The binder covers a stretch of beta strands and adjoining loops on a bacterial PqqD family protein. This surface is rich in valine, with arginines and a glutamate among the nonpolar side chains.

Target sequence: MVEATDPEKVQLCSRLRHRTVGDEGVLVHLQNGRVLVVNEVANYCVQALDRQPMTVAELADLVAREFAVEAAQARVDVTAFLEQMRAEQAIESVADANDVRS

Starting binder sequence: QEEEEFRRALIKLIRENFGEFLDFIKEALREKGVPITEFEFSEEDEEFLREIAEELDDDQAYQVLKIFMKKVFKVDPEEFEWIVRLAQ

This is the structural model for those sequences.
Amino acid sequence: MVEATDPEKVQLCSRLRHRTVGDEGVLVHLQNGRVLVVNEVANYCVQALDRQPMTVAELADLVAREFAVEAAQARVDVTAFLEQMRAEQAIESVADANDVRS
Amino acid sequence: QEEEEFRRALIKLIRENFGEFLDFIKEALREKGVPITEFEFSEEDEEFLREIAEELDDDQAYQVLKIFMKKVFKVDPEEFEWIVRLAQ
């Protein structure tokens, strides 16, 4: 049931900057100075998250349609992307961000 | 060291006079025979590099610059380091 939908939305960290170069992305985390080069699929996800917070399911749907890949494969790819971005502190949960006093 | 000071000066040019930075890079690449027949930065490229130069320390900003040169102009980081060292 929870695995069928993931209500947690993620967003780019506010200090992450990104620039598309060719079909890839260059990501710079202004807080820690880390620089990442990401492939076309990951860069597409970064662009989508730059527009609005999204769930895993929403991102996977966009990826499956944009790159004409099977939905299950898109879910695997997006999950791996998000795990990688969390490890680099490049994304955050919207719920966590809202818990910080405004 | 002189190389570190030069890198900082280059990042300072990005912040303060992008046209002069661009002229320097074009001349350095031309001198080393790197093909740059239509070497231009878009306005978005300039804005990105200026923000990086303003927000990161000079070493971190230089790292971004090297990657950017590789991606946009196909100048390998090692070639770029060589060019920068010789421009001193």
């Amino acid at each position: 049931m929870v695995e069928a939908t993931d209500p947690e939305k993620v967003q780019l960290c506010s200090r992450l900057r990104h620039r598309t170069v060719g079909d890839e992305g260059v990501l710079v985390h202004l807080q820690n100075g880390r620089v990442l080069v990401v492939n076309e699929v990951a860069n597409y996800c970064v662009q989508a998250l730059d527009r609005q917070p999204m769930t895993v399911a929403e991102l996977a749907d966009l990826v499956a349609r944009e790159f004409a890949v099977e939905a299950a494969q898109a879910r695997v790819d997006v999950t791996a992307f998000l795990e990688q971005m969390r490890a680099e502190q490049a994304i955050e949960s919207v719920a966590d961000a809202n818990d910080v006093r405004s | 060291q002189e190389e570190e000071e030069f890198r900082r000066a280059l990042i300072k040019l990005i912040r303060e006079n992008f046209g002069e930075f661009l002229d320097f890079i074009k001349e350095a690449l031309r001198e080393k025979g790197v093909p740059i027949t239509e070497f231009e930065f878009s306005e978005e490229d300039e804005e990105f590099l200026r923000e990086i130069a303003e927000e990161l320390d000079d070493d971190q900003a230089y790292q971004v610059l090297k990657i950017f040169m590789k991606k946009v102009f196909k100048v390998d980081p090692e070639e770029f380091e060589w060019i920068v060292r010789l421009a001193q």

The structures and outcomes described here all come from computation, and none has been measured in the laboratory. Each candidate changes the binder and is compared with the running best, initially the starting design.

Problem: Binder Leu56, in the loop between helices 3 and 4, rests against target Leu30 and Gly33. What does Leu56Ile do?

Solution: The modelled interaction gets stronger, and this candidate becomes the running best. Ile56 keeps these partners and adds target Val28, perhaps because branching nearer the backbone suits this nonpolar patch. Binder Gln60 moves its hydrogen bond from the backbone of target Asn32 to that of Gly33, and binder Ile67 trades target Val35 for Val37.

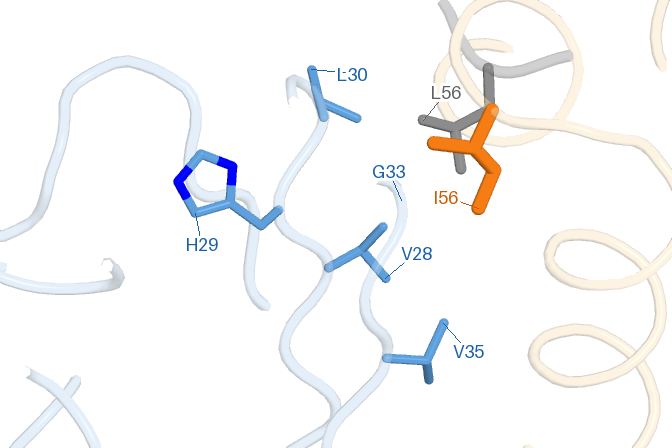
Leu56Ile beside target Val28, Leu30 and Gly33, with the old side chain gray, the new one orange and target residues blue. The close-ups each come from a single predicted structure, whose polar contacts are dashed; the description keeps to bonds found in a majority of the models.

Problem: On helix 3, Glu55 pairs with target Arg15 and touches Leu30. On helix 4, Val64 meets target Val35, Ile67 meets Val26 and Val37, and Lys71 touches Val21 while pairing with Glu24. How do Glu55Asn, Val64Ala, Ile67Val and Lys71Arg fare together?

Solution: The candidate ranks far lower, with no reliable placement on the target. Removing a charge while shrinking nonpolar side chains plausibly costs too much, but no single change can be blamed.

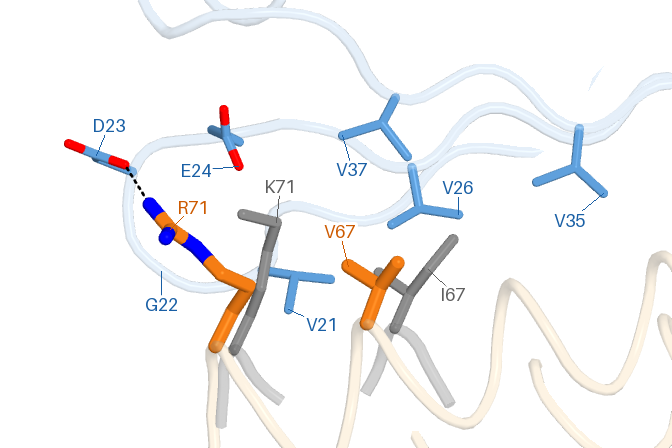
Lys71Arg and Ile67Val near target Val21, Glu24, Val26 and Val37.

Problem: Ala9 on helix 1 has no lasting target contact, and Val72 on helix 4 grazes target Val21. What follows from Ala9Asn with Val72Lys?

Solution: The pair comes out ahead in the prediction and is carried forward. Lys72 lies against target Val21, and binder Lys71 packs more closely on target Glu24. Lysine's long hydrocarbon stem may offer useful reach, although Asn9, still out of contact, could also contribute.

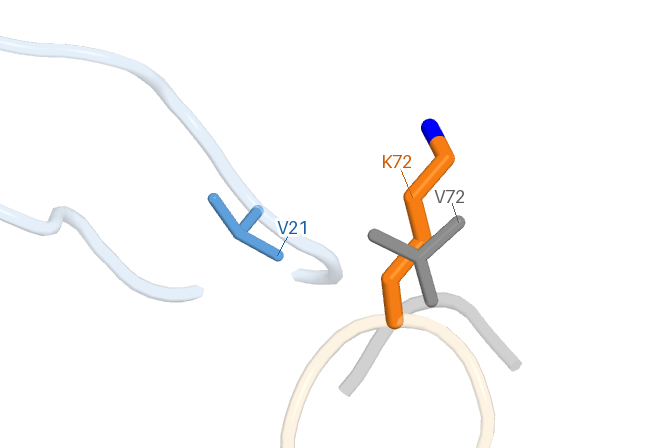
Val72Lys next to target Val21.

Problem: Glu46 on helix 3 does not engage the target, while Ile67 sits on target Val37. Where do Glu46Lys and Ile67Val leave the design?

Solution: The ranking is essentially unchanged, and the running best stays. Val67 meets target Val26 and Val35 instead, and binder Lys71 picks up Val37, while binder Ile56 loses target Val28. The valine cluster seems able to accommodate a slightly smaller nonpolar partner here.

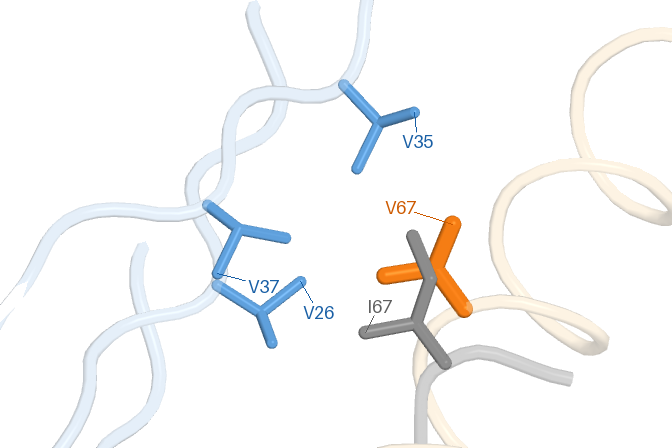
Ile67Val among target Val26, Val35 and Val37.

Problem: On helix 3, Glu44 leans on target Arg19 and Asp45 forms a salt bridge with it. Binder Phe68 covers target Arg19 and Val21, and Lys72 touches Val21. What is the effect of Glu44Trp, Asp45Asn, Phe68Ile and Lys72Asn?

Solution: The modelled interaction gets much weaker. Trp44 still lies on target Arg19, but neutral Asn45 only brushes it. Ile68 and Asn72 make just glancing contact around target Val21. The lost charge pair and aromatic cover are likely causes, though their shares cannot be separated.

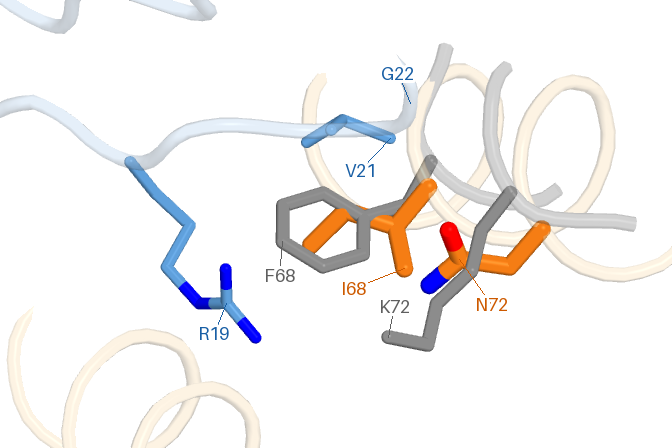
Phe68Ile and Lys72Asn near target Arg19, Val21 and Gly22.

Problem: Phe48 on helix 3 lies across target Arg17, His18 and Arg19. Binder Lys71 touches target Val21 and pairs with Glu24. How does Phe48Val with Lys71Asp compare?

Solution: It falls far behind in the prediction, and no dependable complex emerges. Valine cannot span the strand as a ring does, and aspartate would put a negative charge near target Glu24. Either could be responsible.

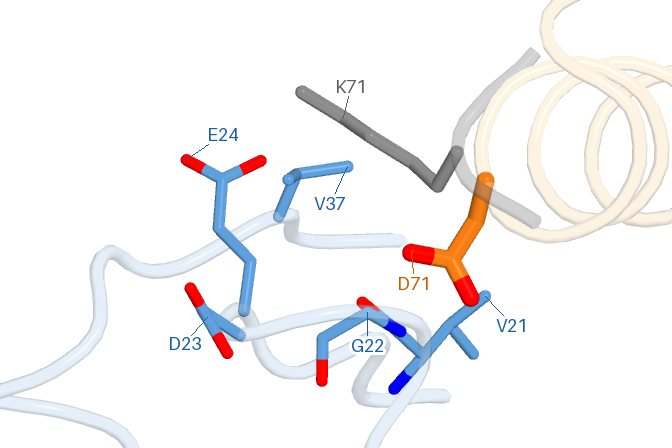
Lys71Asp, laid onto the earlier design's pose, near target Val21, Glu24 and Val37.

Problem: Binder Glu44 rests on target Arg19, and Ile56 fits against target Val28, Leu30 and Gly33. What happens with Glu44Ala and Ile56Tyr?

Solution: The ranking drops sharply, and the binder's position becomes uncertain. Tyrosine may be too bulky for this loop site, while alanine offers the arginine neither charge nor much surface.

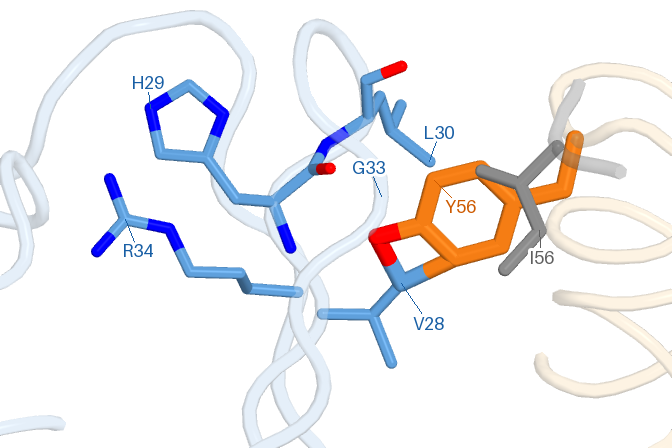
Ile56Tyr near target Val28, Leu30 and Gly33.

Problem: Glu5 and Arg7 on helix 1 make no steady contact with the target. Do Glu5Lys and Arg7Lys matter?

Solution: This candidate ranks higher and takes over as the running best. Neither lysine engages the target, and binder Lys71 loses some packing on target Glu24, so the contacts do not explain the gain.

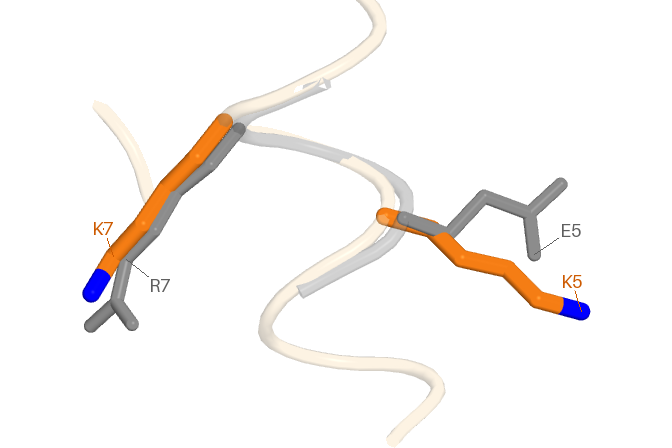
Glu5Lys and Arg7Lys, with no target residue close enough to draw.

Problem: Binder Phe48 covers target Arg17, His18 and Arg19, and Phe68 covers Arg19 and Val21. What comes of Phe48Glu with Phe68Asp?

Solution: The candidate comes out far behind in the prediction, without a trustworthy docking position. Acids might seem natural partners for arginines, but the rings probably supply broad packing against the arginine stems and nearby nonpolar surface, which carboxylates cannot replace.

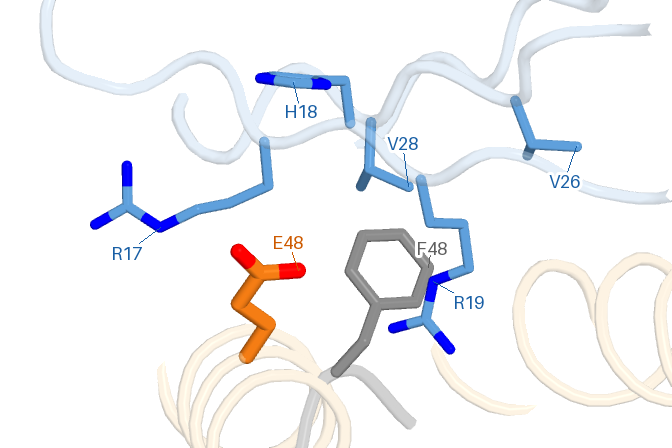
Phe48Glu near target Arg17, His18, Arg19 and Val26.

Problem: Binder Glu44 touches target Arg19, Glu55 touches Leu30, and Phe68 lies on Arg19 and Val21. Gln63 on helix 4 has no regular partner. How do Glu44Asp, Glu55Asp, Gln63Glu and Phe68Lys perform?

Solution: They rank much lower, and the prediction settles on no clear arrangement. The shortened acids may lose reach, and lysine would bring positive charge toward target Arg19 in place of a ring. The individual effects remain unknown.

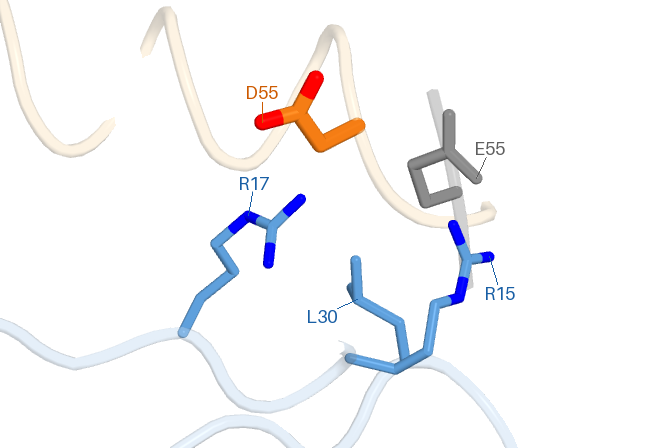
Glu55Asp near target Arg15, Arg17 and Leu30.

Problem: Ile14 and Glu16 on helix 1 do not engage the target. Binder Ile56 touches target Val28, Leu30 and Gly33, and Gln60 on helix 4 hydrogen-bonds to the Gly33 backbone. What results from Ile14Leu, Glu16Asp, Ile56Leu and Gln60Val?

Solution: The modelled interaction strengthens, and all these changes enter the running best. The restored Leu56 gives up target Val28, and Val60 only skims Gly33 and Val35. However, binder Phe48 now reaches target Val26, and binder Gln63 settles on Val35. This repacking may outweigh the lost hydrogen bond, and isoleucine's earlier advantage may depend on its neighbors.

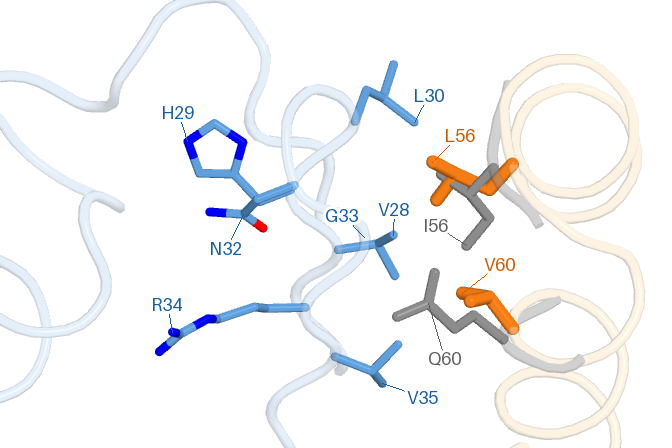
Ile56Leu and Gln60Val near target Val28, Leu30, Gly33 and Val35.

Problem: Glu27 on helix 2 has no persistent target contact. What does reversing its charge with Glu27Lys do?

Solution: The candidate ranks about level and is not kept. Lys27 also stays out of contact, which probably explains the indifference. Binder Phe48 loses target Val26 with no evident cost.

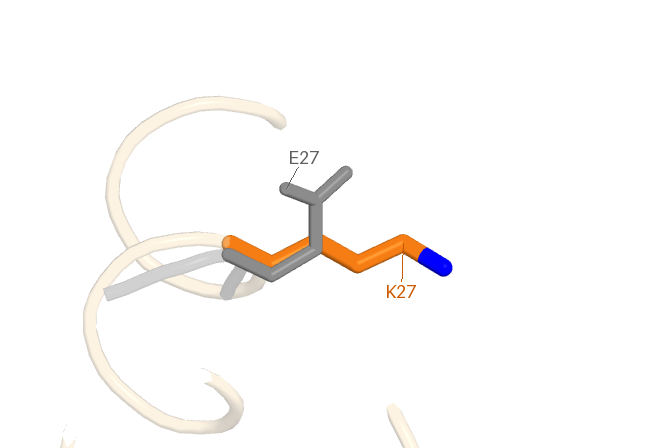
Glu27Lys, with no target residue near enough to be shown.

Problem: Glu51 on helix 3 forms a salt bridge with target Arg17 and lies against both it and Leu30. Asp59 on helix 4 has no steady partner. How does Glu51Asp with Asp59Leu fare?

Solution: The predicted interaction is much weaker. Asp51 scarcely reaches target Arg17, Leu59 finds no partner, and binder Leu56 and Gln63 lose target Gly33 and Val35, respectively. The shorter acid probably fits less well, though Asp59Leu may share the blame.

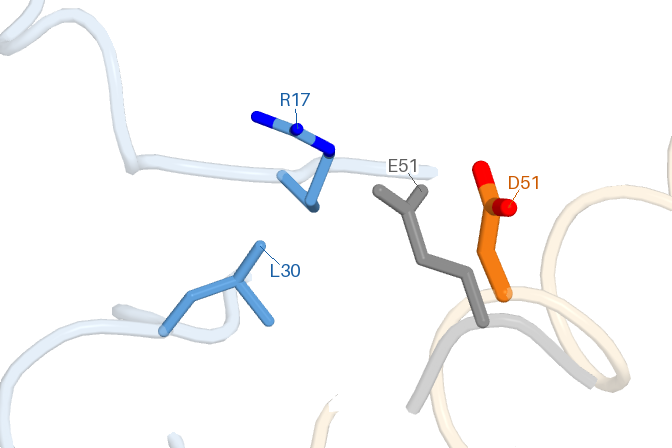
Glu51Asp beside target Arg17 and Leu30.

Problem: Phe39, in a binder loop, makes no sustained target contact, and Ile67 rests on target Val37. What is the outcome of Phe39Ala with Ile67Val?

Solution: The pair ranks lower and is dropped. Val67 touches target Val26 and Val37, while binder Glu51 loses target Leu30. Since Ile67Val appeared harmless earlier, the missing ring may matter for the binder's own fold, but that change has not been isolated.

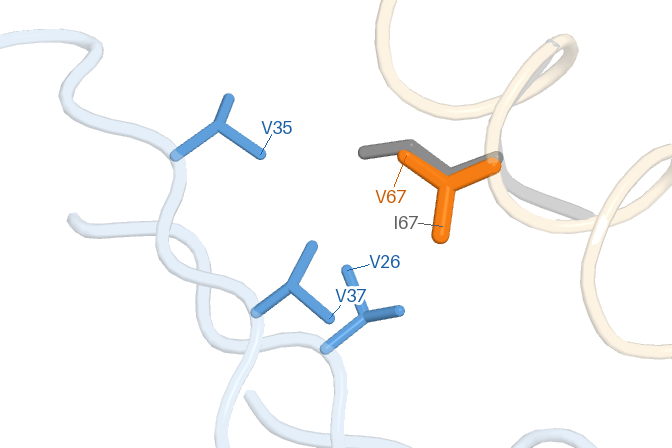
Phe39Ala's companion change, Ile67Val, near target Val26, Val35 and Val37.

Problem: Binder Gln63 lies against target Val35. What does Gln63Tyr do to the design?

Solution: The modelled interaction holds roughly steady, so glutamine stays. Tyr63 touches the same valine and gains no new partner, suggesting that this position has room for a ring but little use for it.

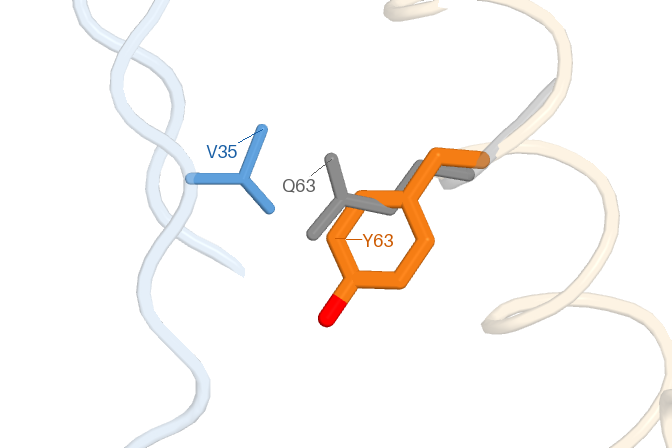
Gln63Tyr next to target Val35.

Problem: Val34, in a binder loop, does not engage the target. Binder Glu51 pairs with target Arg17 and rests on it and Leu30. How do Val34Ile and Glu51Asp compare with the running best?

Solution: They land well behind in the prediction. Asp51 keeps the salt bridge this time but loses the packing, and binder Gln63 again leaves target Val35. Both candidates with Glu51Asp suffer heavily, which suggests that glutamate's length matters beyond its charge, although each carries another change.

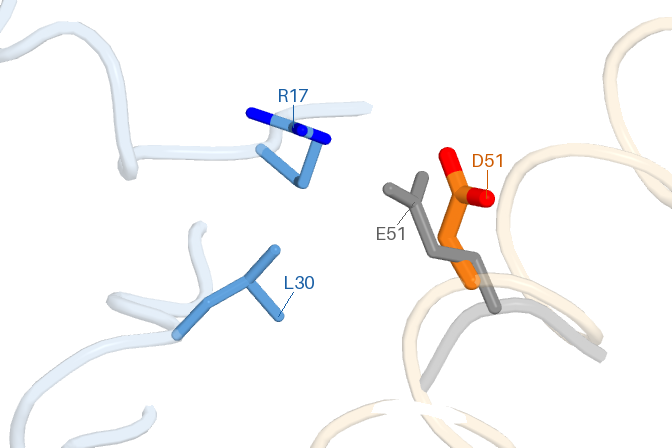
Glu51Asp with target Arg17 and Leu30.

Problem: Val64 on helix 4 sits against target Val35. What does Val64Ala do on its own?

Solution: The modelled interaction weakens greatly. Ala64 only grazes target Val28 and Val35, while binder Gln63 and Ile67 lose target Val35 and Val37, respectively. Valine's branched side chain probably seats helix 4 on the strands. This change may also account for much of the earlier loss in the candidate that included it.

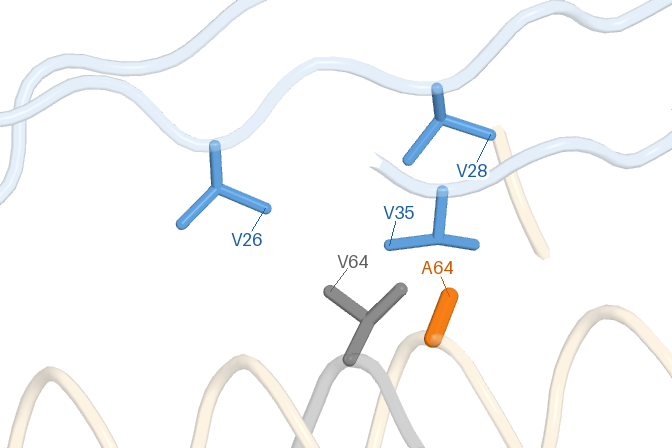
Val64Ala near target Val26, Val28 and Val35.

The overall best is the candidate that introduced Ile14Leu, Glu16Asp, Ile56Leu and Gln60Val. It also carries Glu5Lys, Arg7Lys, Ala9Asn and Val72Lys, with position 56 back at its original leucine. It ranks far above the start, and its interface is predicted with confidence.

Final binder sequence: QEEEKFKRNLIKLLRDNFGEFLDFIKEALREKGVPITEFEFSEEDEEFLREIAEELDDDVAYQVLKIFMKKKFKVDPEEFEWIVRLAQ

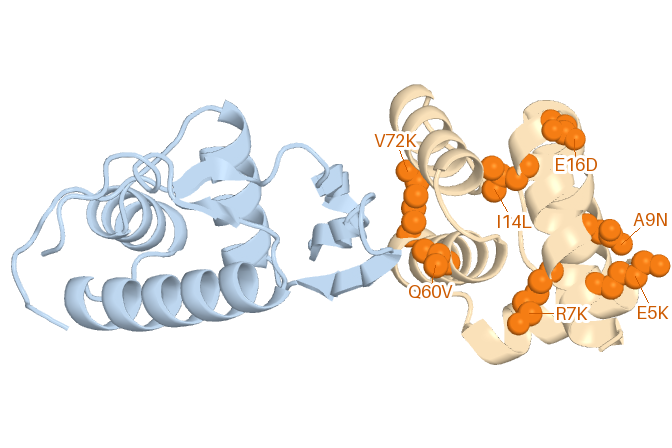
The whole final complex, with the target pale blue, the binder pale orange and side chains that differ from the start as orange spheres.

Against this target, the predictions favor acids facing the arginines: binder Asp45 at target Arg19, supported by binder Ser42 and Glu44, a full-length Glu51 at target Arg17, and Glu55 at target Arg15. They also favor a positive side chain at binder position 71, opposite target Glu24.

Between these charges, the predictions favor broad rings at binder positions 48 and 68, covering the target strand from Arg17 to Val21. Medium-sized nonpolar side chains suit the rest: binder Ile52 on target Val28, leucine or isoleucine at 56 on target Leu30 and Gly33, Val64 on target Val35, and Ile67 on target Val37. Binder position 63 accepts glutamine or tyrosine.

The clearest thing to avoid is trimming binder Val64 to alanine. Shortening Glu51, replacing the interface phenylalanines with small or charged residues, placing tyrosine at 56 and making 71 acidic also look unfavorable in the predictions, though each was seen only alongside other changes.